Engineer: The site on this target is a chemical puzzle. Cys25, Leu27, Ile40, Ile42, Ala43 and Leu44 offer a greasy surface, but Ser21, Gln24, Glu32, Lys38, Asp39 and Arg52 surround it with polar and charged groups. How does one binder satisfy both? The target is the SAM domain of the yeast kinase STE11:
Target sequence: NDLPFVQLFLEEIGCTQYLDSFIQCNLVTEEEIKYLDKDILIALGVNKIGDRLKILRKSKSFQRD

Analyst: The starting binder is a nanobody, numbered straight along its chain:
Starting binder: EVQLVESGGGLVQAGGSLRLSCAASGRTVSDYDMGWFRQAPGKERTFVARISGSTGITYYADSVKGRFTISRDNAKNTVYLQMNSLKPEDTAIYYCAALKVDLSGRILLYWGQGTQVTVSS

A model of the two together, with the target as the first chain:
């Protein structure tokens, strides 16, 4: 259970309102988070474009490792 | 693989109601987080409602809270969206979707073909 990763991930970009959706959909670890895309974020209920861009930008920063 | 077929769309007057159905085959709906989404002409697809496969807890977009209700019937392998107090702004193609994260962490997302809802003023 990697709840600290997704929680810190969302806290750092001010998007903790979506935390419950990530947890319920089992999107909690770095591996899962680094492959997020627009369709997945929409499925999680992230309808605000600005919030999707924040989440996607931070997610992509993990893909280079 | 899960296959999803939406039905129940149509033309309705503002203030009216419709009930959408999403019949699933190939897999059991309770294995997925199931949701409804919509796409208005010229706009991107947006989240409407979701029901958790494991817990049954529901989530709604702010624009539909109090008016729409998502539910499921596991015996019929079907998810529903009850839409009340419809507004012209609810006009869109409505899509059913199934979301699952597998044991390897892979995100699986399946979409239906959509059903048109038109709300006239």
């Amino acid at each position: 259970n990697d709840l600290p990763f997704v929680q810190l991930f969302l806290e750092e970009i001010g998007c903790t309102q979506y935390l419950d959706s990530f947890i319920q959909c089992n999107l909690v670890t770095e591996e899962e988070i680094k492959y997020l895309d627009k369709d997945i974020l929409i499925a999680l209920g992230v309808n605000k474009i600005g919030d999707r861009l924040k989440i996607l930008r931070k997610s992509k920063s993990f893909q280079r490792d | 693989e899960v296959q999803l077929v939406e039905s129940g769309g149509g033309l309705v007057q503002a203030g009216g109601s419709l009930r959408l159905s999403c019949a699933a085959s190939g897999r059991t709906v309770s294995d997925y987080d199931m949701g409804w989404f919509r796409q208005a002409p010229g706009k991107e697809r947006t989240f409407v409602a979701r029901i958790s496969g494991s817990t049954g807890i529901t989530y709604y977009a702010d624009s539909v809270k109090g008016r729409f209700t998502i539910s499921r019937d596991n015996a019929k392998n079907t998810v529903y969206l009850q839409m009340n107090s419809l507004k012209p702004e609810d006009t869109a193609i409505y899509y059913c979707a199934a979301l699952k994260v597998d044991l390897s962490g892979r995100i699986l997302l399946y979409w239906g073909q959509g059903t048109q809802v038109t709300v006239s003023s």

Engineer: What is the evidence?

Analyst: All of it is computed: the structures and the effects on binding come from models, and nothing has been tested at the bench. The template is the best design so far, and a candidate replaces it only if predicted to bind better.

Engineer: The first candidate pairs two changes, D33K in CDR1 and S52F in CDR2. The template's Asp33 packs against target Cys25, while Ser52 only grazes Gln24. Is predicted binding increased, decreased or unchanged?

Analyst: Decreased, so the template stays. The model finds no placement it trusts for either new side chain. Lys33 may be a poor partner for Cys25, since a charged group gains little there, but the two changes can't be separated.

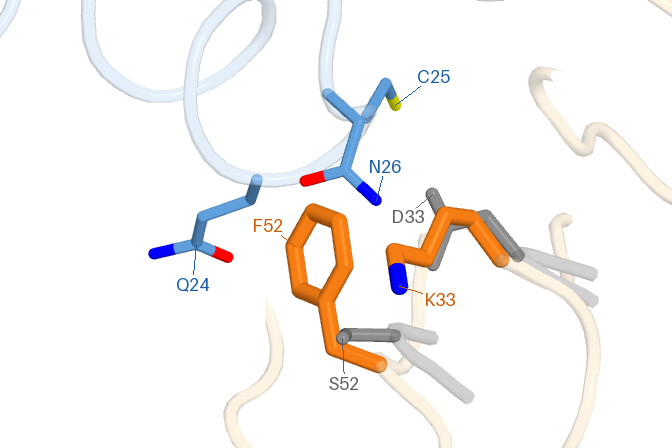
Close-up of D33K and S52F, with the old side chains gray, the new ones orange, and target residues Gln24, Cys25 and Asn26 blue. Each close-up shows one of several predicted models, with close polar atoms joined by dashes; only those that persist from model to model count as bonds in the text.

Engineer: Next is R50I, in CDR2. Arg50 hydrogen-bonds to the Ser21 side chain and to the backbone of Ala43 and Leu44, and packs on Cys25 and Leu44. Would the candidate bind better or worse than the template?

Analyst: Worse, by prediction; the template is kept. Ile50 has no reliable modelled position. It is greasy but can't hydrogen-bond through its side chain, which probably costs the polar half of Arg50's role.

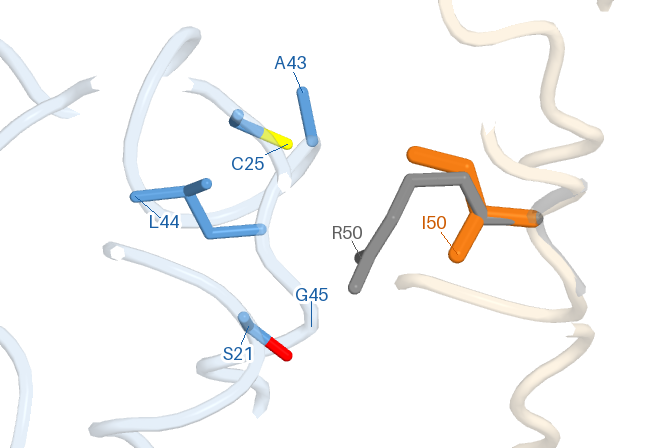
Close-up of R50I, with the variant laid onto the earlier design's pose, near target Ser21, Cys25, Ala43, Leu44 and Gly45.

Engineer: Back to position 33, with D33F. Asp33 still sits against Cys25. What's the likely effect?

Analyst: Likely a gain in binding, as modelled, so D33F joins the template. Phe33 packs on Gln24, Asn26 and Cys25. A broad, uncharged ring probably suits this patch better than a small acid. Nearby, Arg50 picks up a hydrogen bond to Gln24 but drops the one to Ala43's backbone.

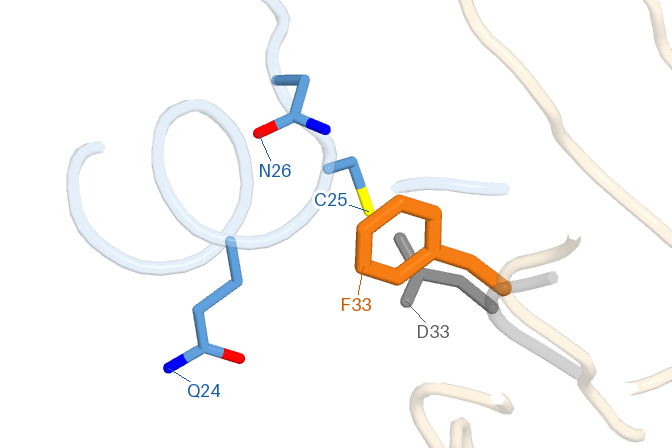
Close-up of D33F beside target Gln24, Cys25 and Asn26.

Engineer: Now I107V, in CDR3. Ile107 packs on target Leu27 and Ile40. How would you classify the effect on binding?

Analyst: Unchanged, or close to it, in the prediction, and the template keeps Ile107. Val107 still packs on Ile40 but loses Leu27, and the binder's Leu99 lets go of Cys25. Val is slightly smaller but just as greasy, which may be why little changes.

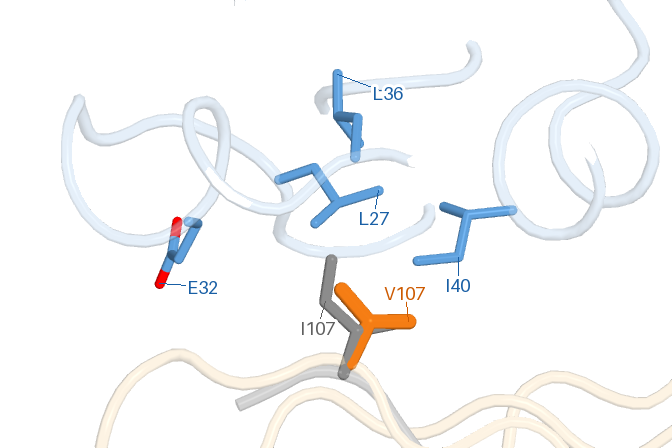
Close-up of I107V near target Leu27, Glu32, Leu36 and Ile40.

Engineer: L109F is also in CDR3. Leu109 packs on target Asp39, Ile40 and Ala43. Better or worse than the template?

Analyst: Predicted worse, so Leu109 stays. The model can't place Phe109 with confidence. Both residues are greasy, so the likelier problem is the ring's extra bulk.

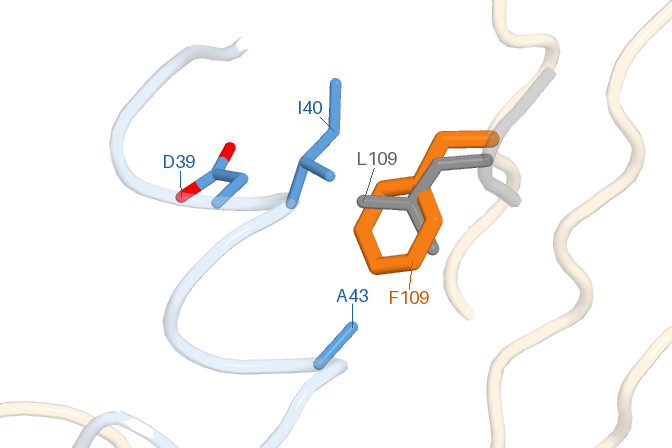
Close-up of L109F near target Asp39, Ile40 and Ala43.

Engineer: The following candidate carries R50L and V101A together. Arg50 hydrogen-bonds to Ser21, Gln24 and the backbone of Leu44, and packs on Ser21 and Cys25. Val101, in CDR3, packs on Asn26, Leu27 and Glu32. What's the likely effect?

Analyst: Likely a large loss in binding, on the model's ranking, and neither change is carried forward. Neither new residue gets a dependable pose. Leu50 gives up Arg50's polar contacts and Ala101 has less surface to bury. Either could contribute, and the pair doesn't say which matters more.

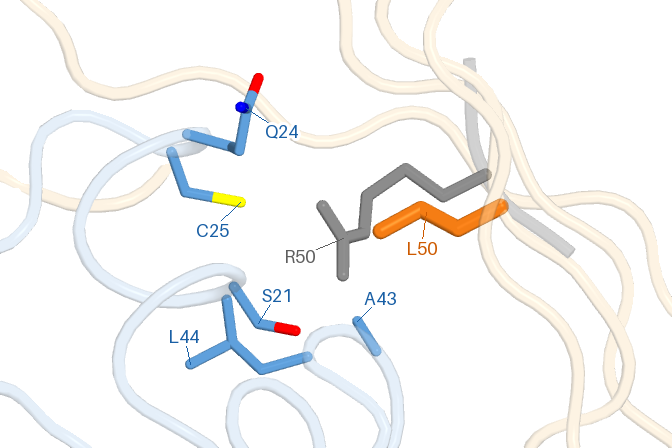
Close-up of R50L near target Ser21, Gln24, Cys25, Ala43 and Leu44.

Engineer: I107D returns to Ile107, which packs on Leu27 and Ile40. Does predicted binding increase, decrease or hold?

Analyst: It decreases, and the template is untouched. Asp107 has no trustworthy placement. A negative charge is a poor match for two greasy target residues, which probably explains why Asp fails where Val was tolerated.

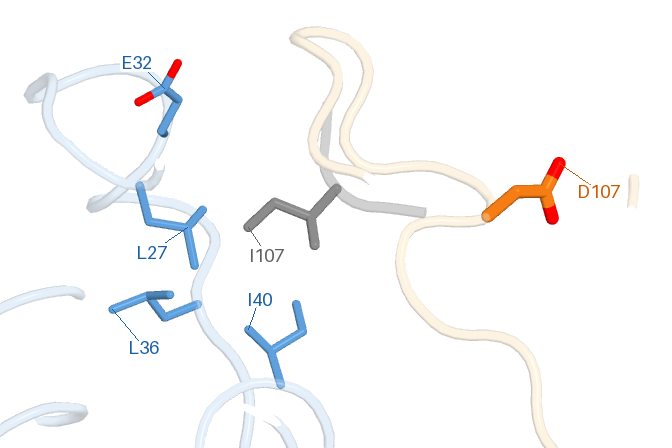
Close-up of I107D, with the variant laid onto the earlier design's pose, near target Leu27, Glu32, Leu36 and Ile40.

Engineer: Another pair: F33Q and L109Y. Phe33 packs on Gln24, Cys25 and Asn26; Leu109 on Asp39, Ile40 and Ala43. Would this bind better or worse than the template?

Analyst: Worse, according to the prediction, so Phe33 and Leu109 remain. Neither replacement is placed confidently. Gln33 loses the greasy ring and Tyr109 brings a bulky, more polar one. Either may hurt, but the blame can't be divided.

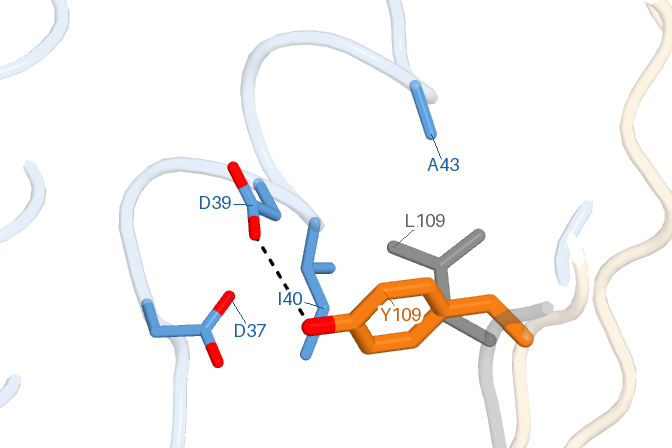
Close-up of L109Y near target Asp37, Asp39, Ile40 and Ala43.

Engineer: V101F comes with G105P, both in CDR3. Val101 packs on Asn26, Leu27 and Glu32, and Gly105 has only a slight brush with Glu32. What's the likely effect?

Analyst: Likely a large gain in binding, as computed, and both changes enter the template. Phe101 packs on Cys25, Ala43 and Leu44, and Pro105 on Tyr35. Arg50 regains its hydrogen bond to Ala43's backbone, Ile57 reaches Gln24 and Tyr59 reaches Ser21. Ile107 loses Leu27. More buried greasy surface is a plausible reason, though the credit is shared for now.

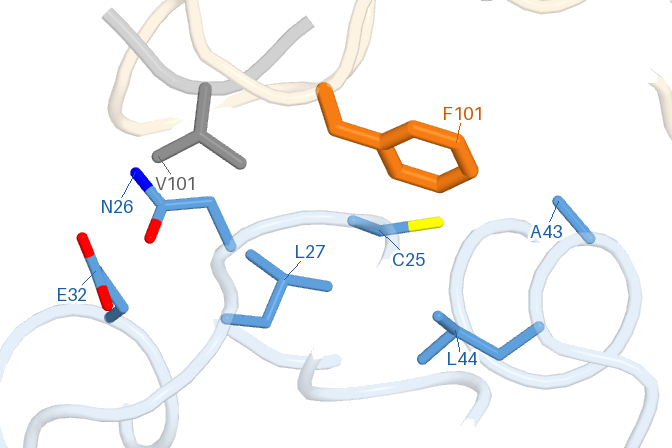
Close-up of V101F near target Cys25, Asn26, Leu27, Glu32, Ala43 and Leu44.

Engineer: On that template, take Y59L in CDR2 with L99I in CDR3. Tyr59 packs on Ser21, and Leu99 makes only light contact with Ala43. Increased, decreased or unchanged?

Analyst: Decreased, by prediction, so both are set aside. Leu59 touches Ser21, Gln24 and Leu44 only lightly, and Ile99 meets Ala43 no more firmly than Leu99 did. Losing Tyr59's ring may matter, but this pair can't prove it.

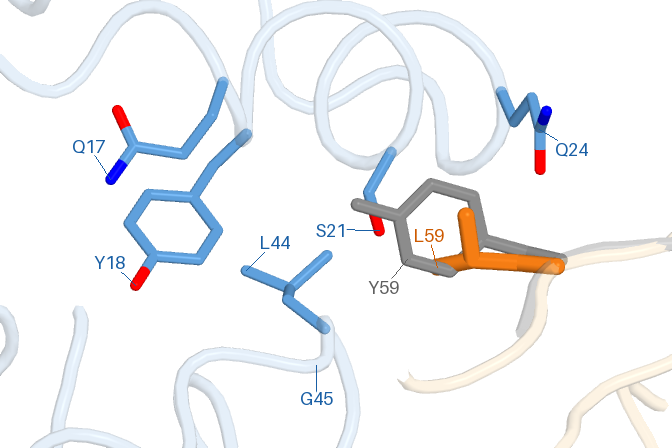
Close-up of Y59L near target Gln17, Tyr18, Ser21, Gln24, Leu44 and Gly45.

Engineer: S104R is in CDR3, where Ser104 has no lasting contact with the target. Does the candidate come out better or worse than the template?

Analyst: Neither; the prediction puts them about level, and Ser104 stays. Arg104 forms a salt bridge with Glu31, and hydrogen-bonds to and packs on Tyr35. The charges match, yet no gain follows, and the contacts don't say why.

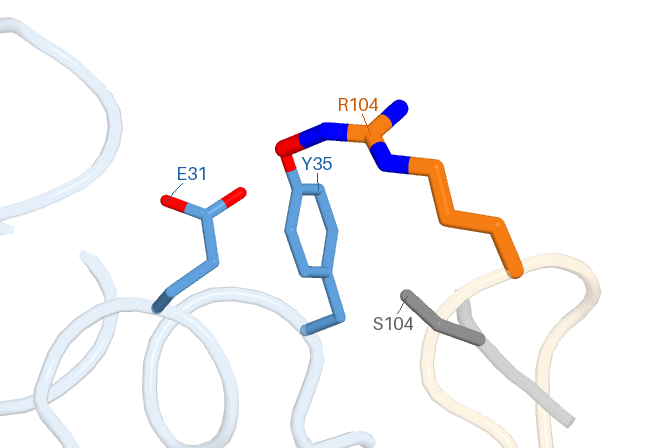
Close-up of S104R near target Glu31 and Tyr35.

Engineer: R50T tries a small polar residue. Arg50 now hydrogen-bonds to Ser21, Gln24 and the backbone of Ala43, and packs on Cys25. What's the likely effect?

Analyst: Likely a large loss in modelled binding; Arg50 is retained. Thr50 has no pose the model trusts. It can hydrogen-bond, but it is much shorter and uncharged, so it probably can't cover all that Arg50 does.

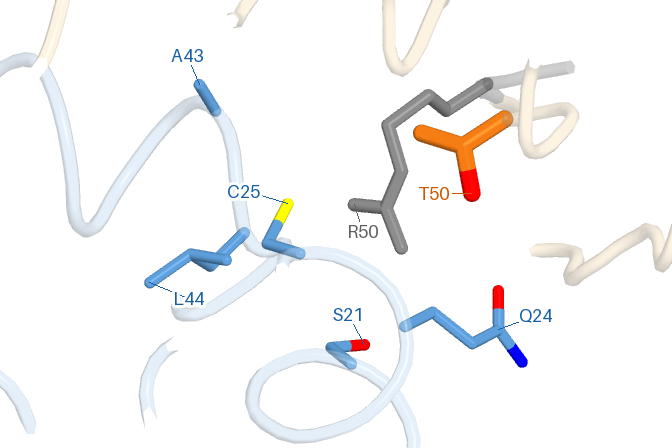
Close-up of R50T near target Ser21, Gln24, Cys25, Ala43 and Leu44.

Engineer: L99F comes next. Leu99 still makes just a light contact with Ala43. How does predicted binding change?

Analyst: It increases, and L99F joins the template. Phe99 packs properly on Ala43, while Phe101 adds Leu27 and Ile40. The larger greasy side chain probably covers more of the surface.

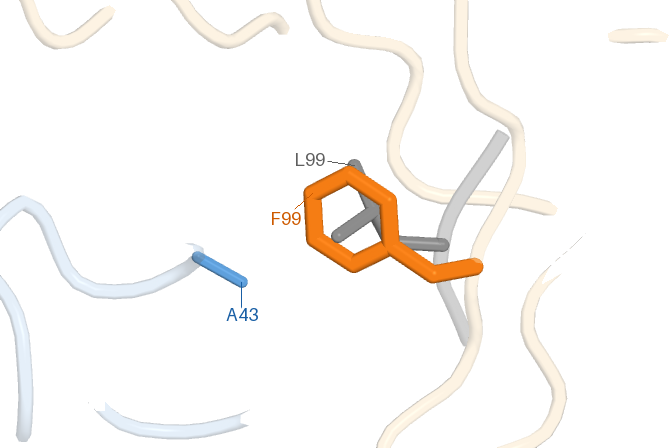
Close-up of L99F beside target Ala43.

Engineer: Now L109M. In the current template, Leu109 no longer has a steady contact with the target. Better or worse?

Analyst: Better than the template, the model predicts, so Met109 is carried forward. It only skims Ala43, too little to explain the gain. Met is greasy and flexible, without the bulk of a ring, which may help it fit.

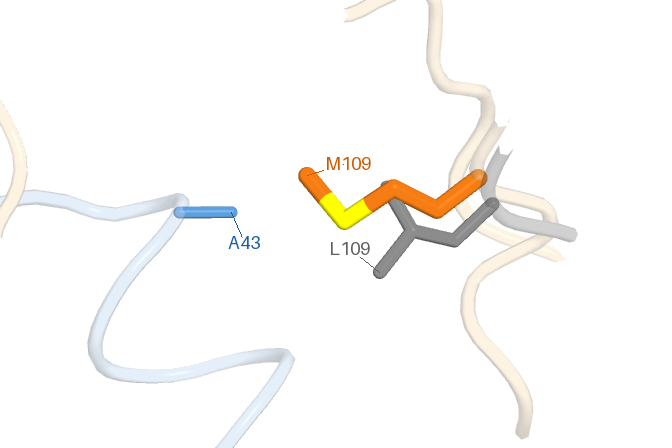
Close-up of L109M beside target Ala43.

Engineer: F101V puts the original residue back at 101. Phe101 packs on Cys25, Leu27, Ile40 and Ala43. What's the likely effect?

Analyst: Likely a loss in binding, by prediction, and Phe101 stays. Val101 keeps only Leu27, probably because it is smaller. This supports Phe101 as part of the earlier gain with G105P, though Pro105's own share remains unknown.

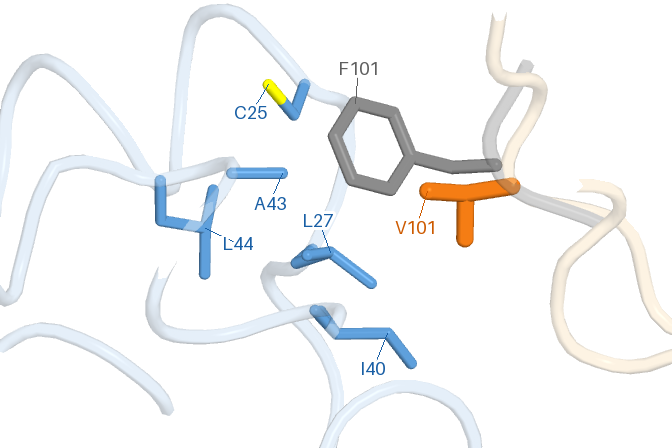
Close-up of F101V near target Cys25, Leu27, Ile40, Ala43 and Leu44.

Engineer: T28N is in CDR1, where Thr28 has no steady contact with the target. Classify the effect.

Analyst: Unchanged, as far as the model can tell, so Thr28 stays. Asn28 makes no steady contact either, which fits a swap of one small polar residue for another away from the interface.

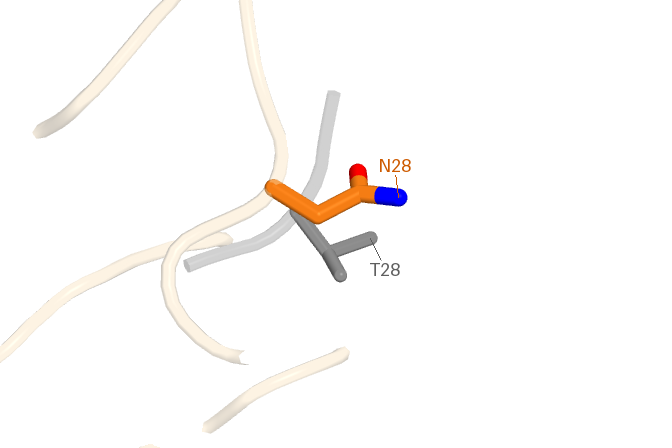
Close-up of T28N, with no target residue close enough to be drawn.

Engineer: Y59H: Tyr59 packs on Ser21. Would His59 be better or worse than the template?

Analyst: Far worse, on the prediction, and Tyr59 is kept. His59 hydrogen-bonds to Ser21, and Arg50 even gains packing and a backbone hydrogen bond at Leu44. Those contacts don't explain so large a drop; the smaller, more polar ring may simply suit the spot less.

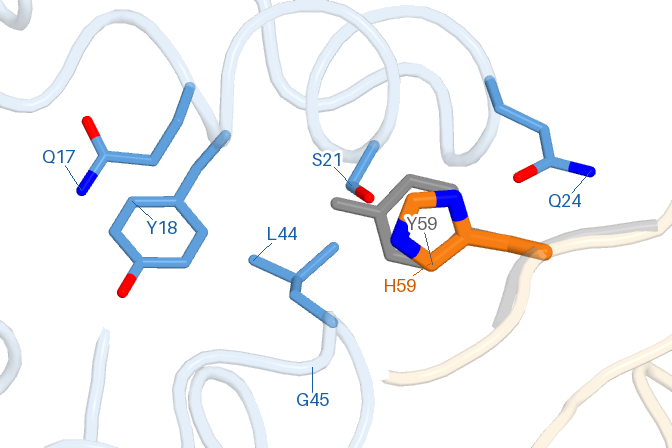
Close-up of Y59H near target Gln17, Tyr18, Ser21, Gln24, Leu44 and Gly45.

Engineer: F101Y keeps a ring at 101, where Phe101 packs on Cys25, Leu27, Ile40 and Ala43. What's the likely effect?

Analyst: Likely a large loss in binding, as modelled, so Phe101 holds its place. Tyr101 keeps Cys25 and Leu27 but loses Ile40 and Ala43. The added hydroxyl is probably unwelcome among greasy neighbors.

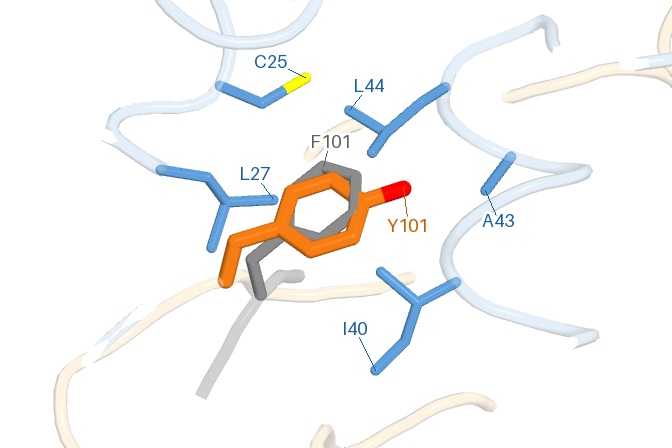
Close-up of F101Y near target Cys25, Leu27, Ile40, Ala43 and Leu44.

Engineer: Y59L now comes alone, again replacing a Tyr59 that packs on Ser21. Increased, decreased or unchanged?

Analyst: Decreased, in the prediction; the template keeps Tyr59. Leu59 only brushes Ser21, Leu44 and Gly45. Phe47 loses Ala43 and Arg50 loses Cys25, though Pro105 gains Glu32. A greasy side chain without the aromatic ring seems not to be enough here.

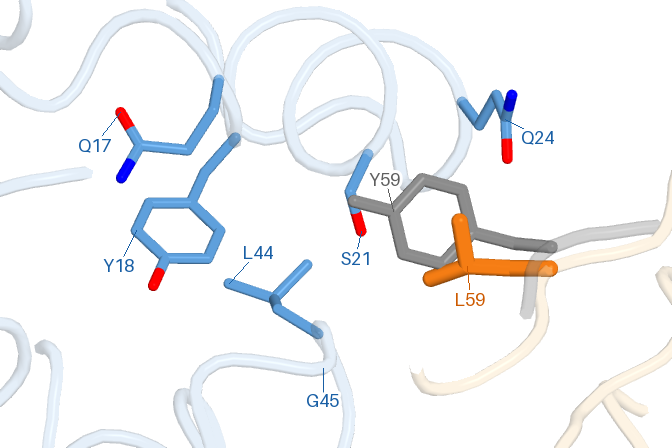
Close-up of Y59L near target Gln17, Tyr18, Ser21, Gln24, Leu44 and Gly45.

Engineer: Which design stands as the overall best?

Analyst: The template carrying D33F, V101F, G105P, L99F and L109M, predicted to bind far better than the start:
Final binder: EVQLVESGGGLVQAGGSLRLSCAASGRTVSDYFMGWFRQAPGKERTFVARISGSTGITYYADSVKGRFTISRDNAKNTVYLQMNSLKPEDTAIYYCAAFKFDLSPRILMYWGQGTQVTVSS

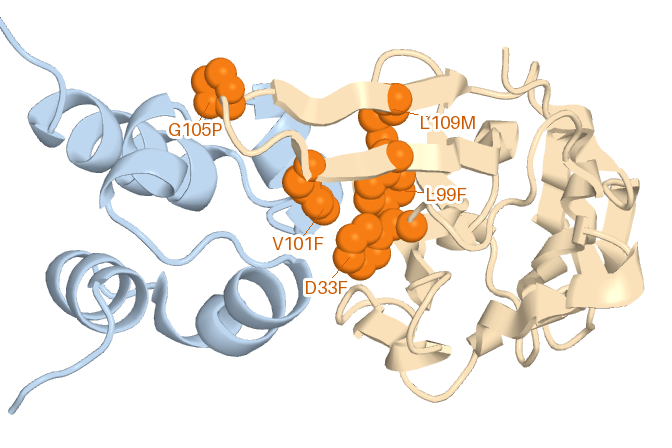
The whole final complex, with the target pale blue, the binder pale orange, and the side chains that differ from the start shown as orange spheres.

Engineer: So what does this target want from a binder?

Analyst: The predictions favor a greasy, largely aromatic center with a few well-placed polar anchors. Position 101 wants Phe: Val is too small and Tyr does worse still. Phe is also favored at 33, against Cys25, and at 99, against Ala43. Position 107 should stay greasy; Ile and Val are about equal, while Asp is costly. At 109, Met is favored and Phe is not; Tyr is doubtful, having been tried only alongside F33Q.

Engineer: And the polar side?

Analyst: Keep Arg50, which bridges Ser21, Gln24, Cys25 and the backbone of Ala43; Ile and Thr both lose, and Leu fell in a pair. Keep Tyr59 too, since Leu and His are both worse. In the framework, Glu44 pairs with Lys38 and Arg52, while Phe37 and Phe47 cover Ile42 and Ala43; those were never varied, so their worth is inferred from contacts alone. Pro105 came in with a large gain but was never tested by itself. Avoid placing charge against the greasy patch, and don't count on a new salt bridge at the edge to help: Arg104 made one, and the prediction barely moved.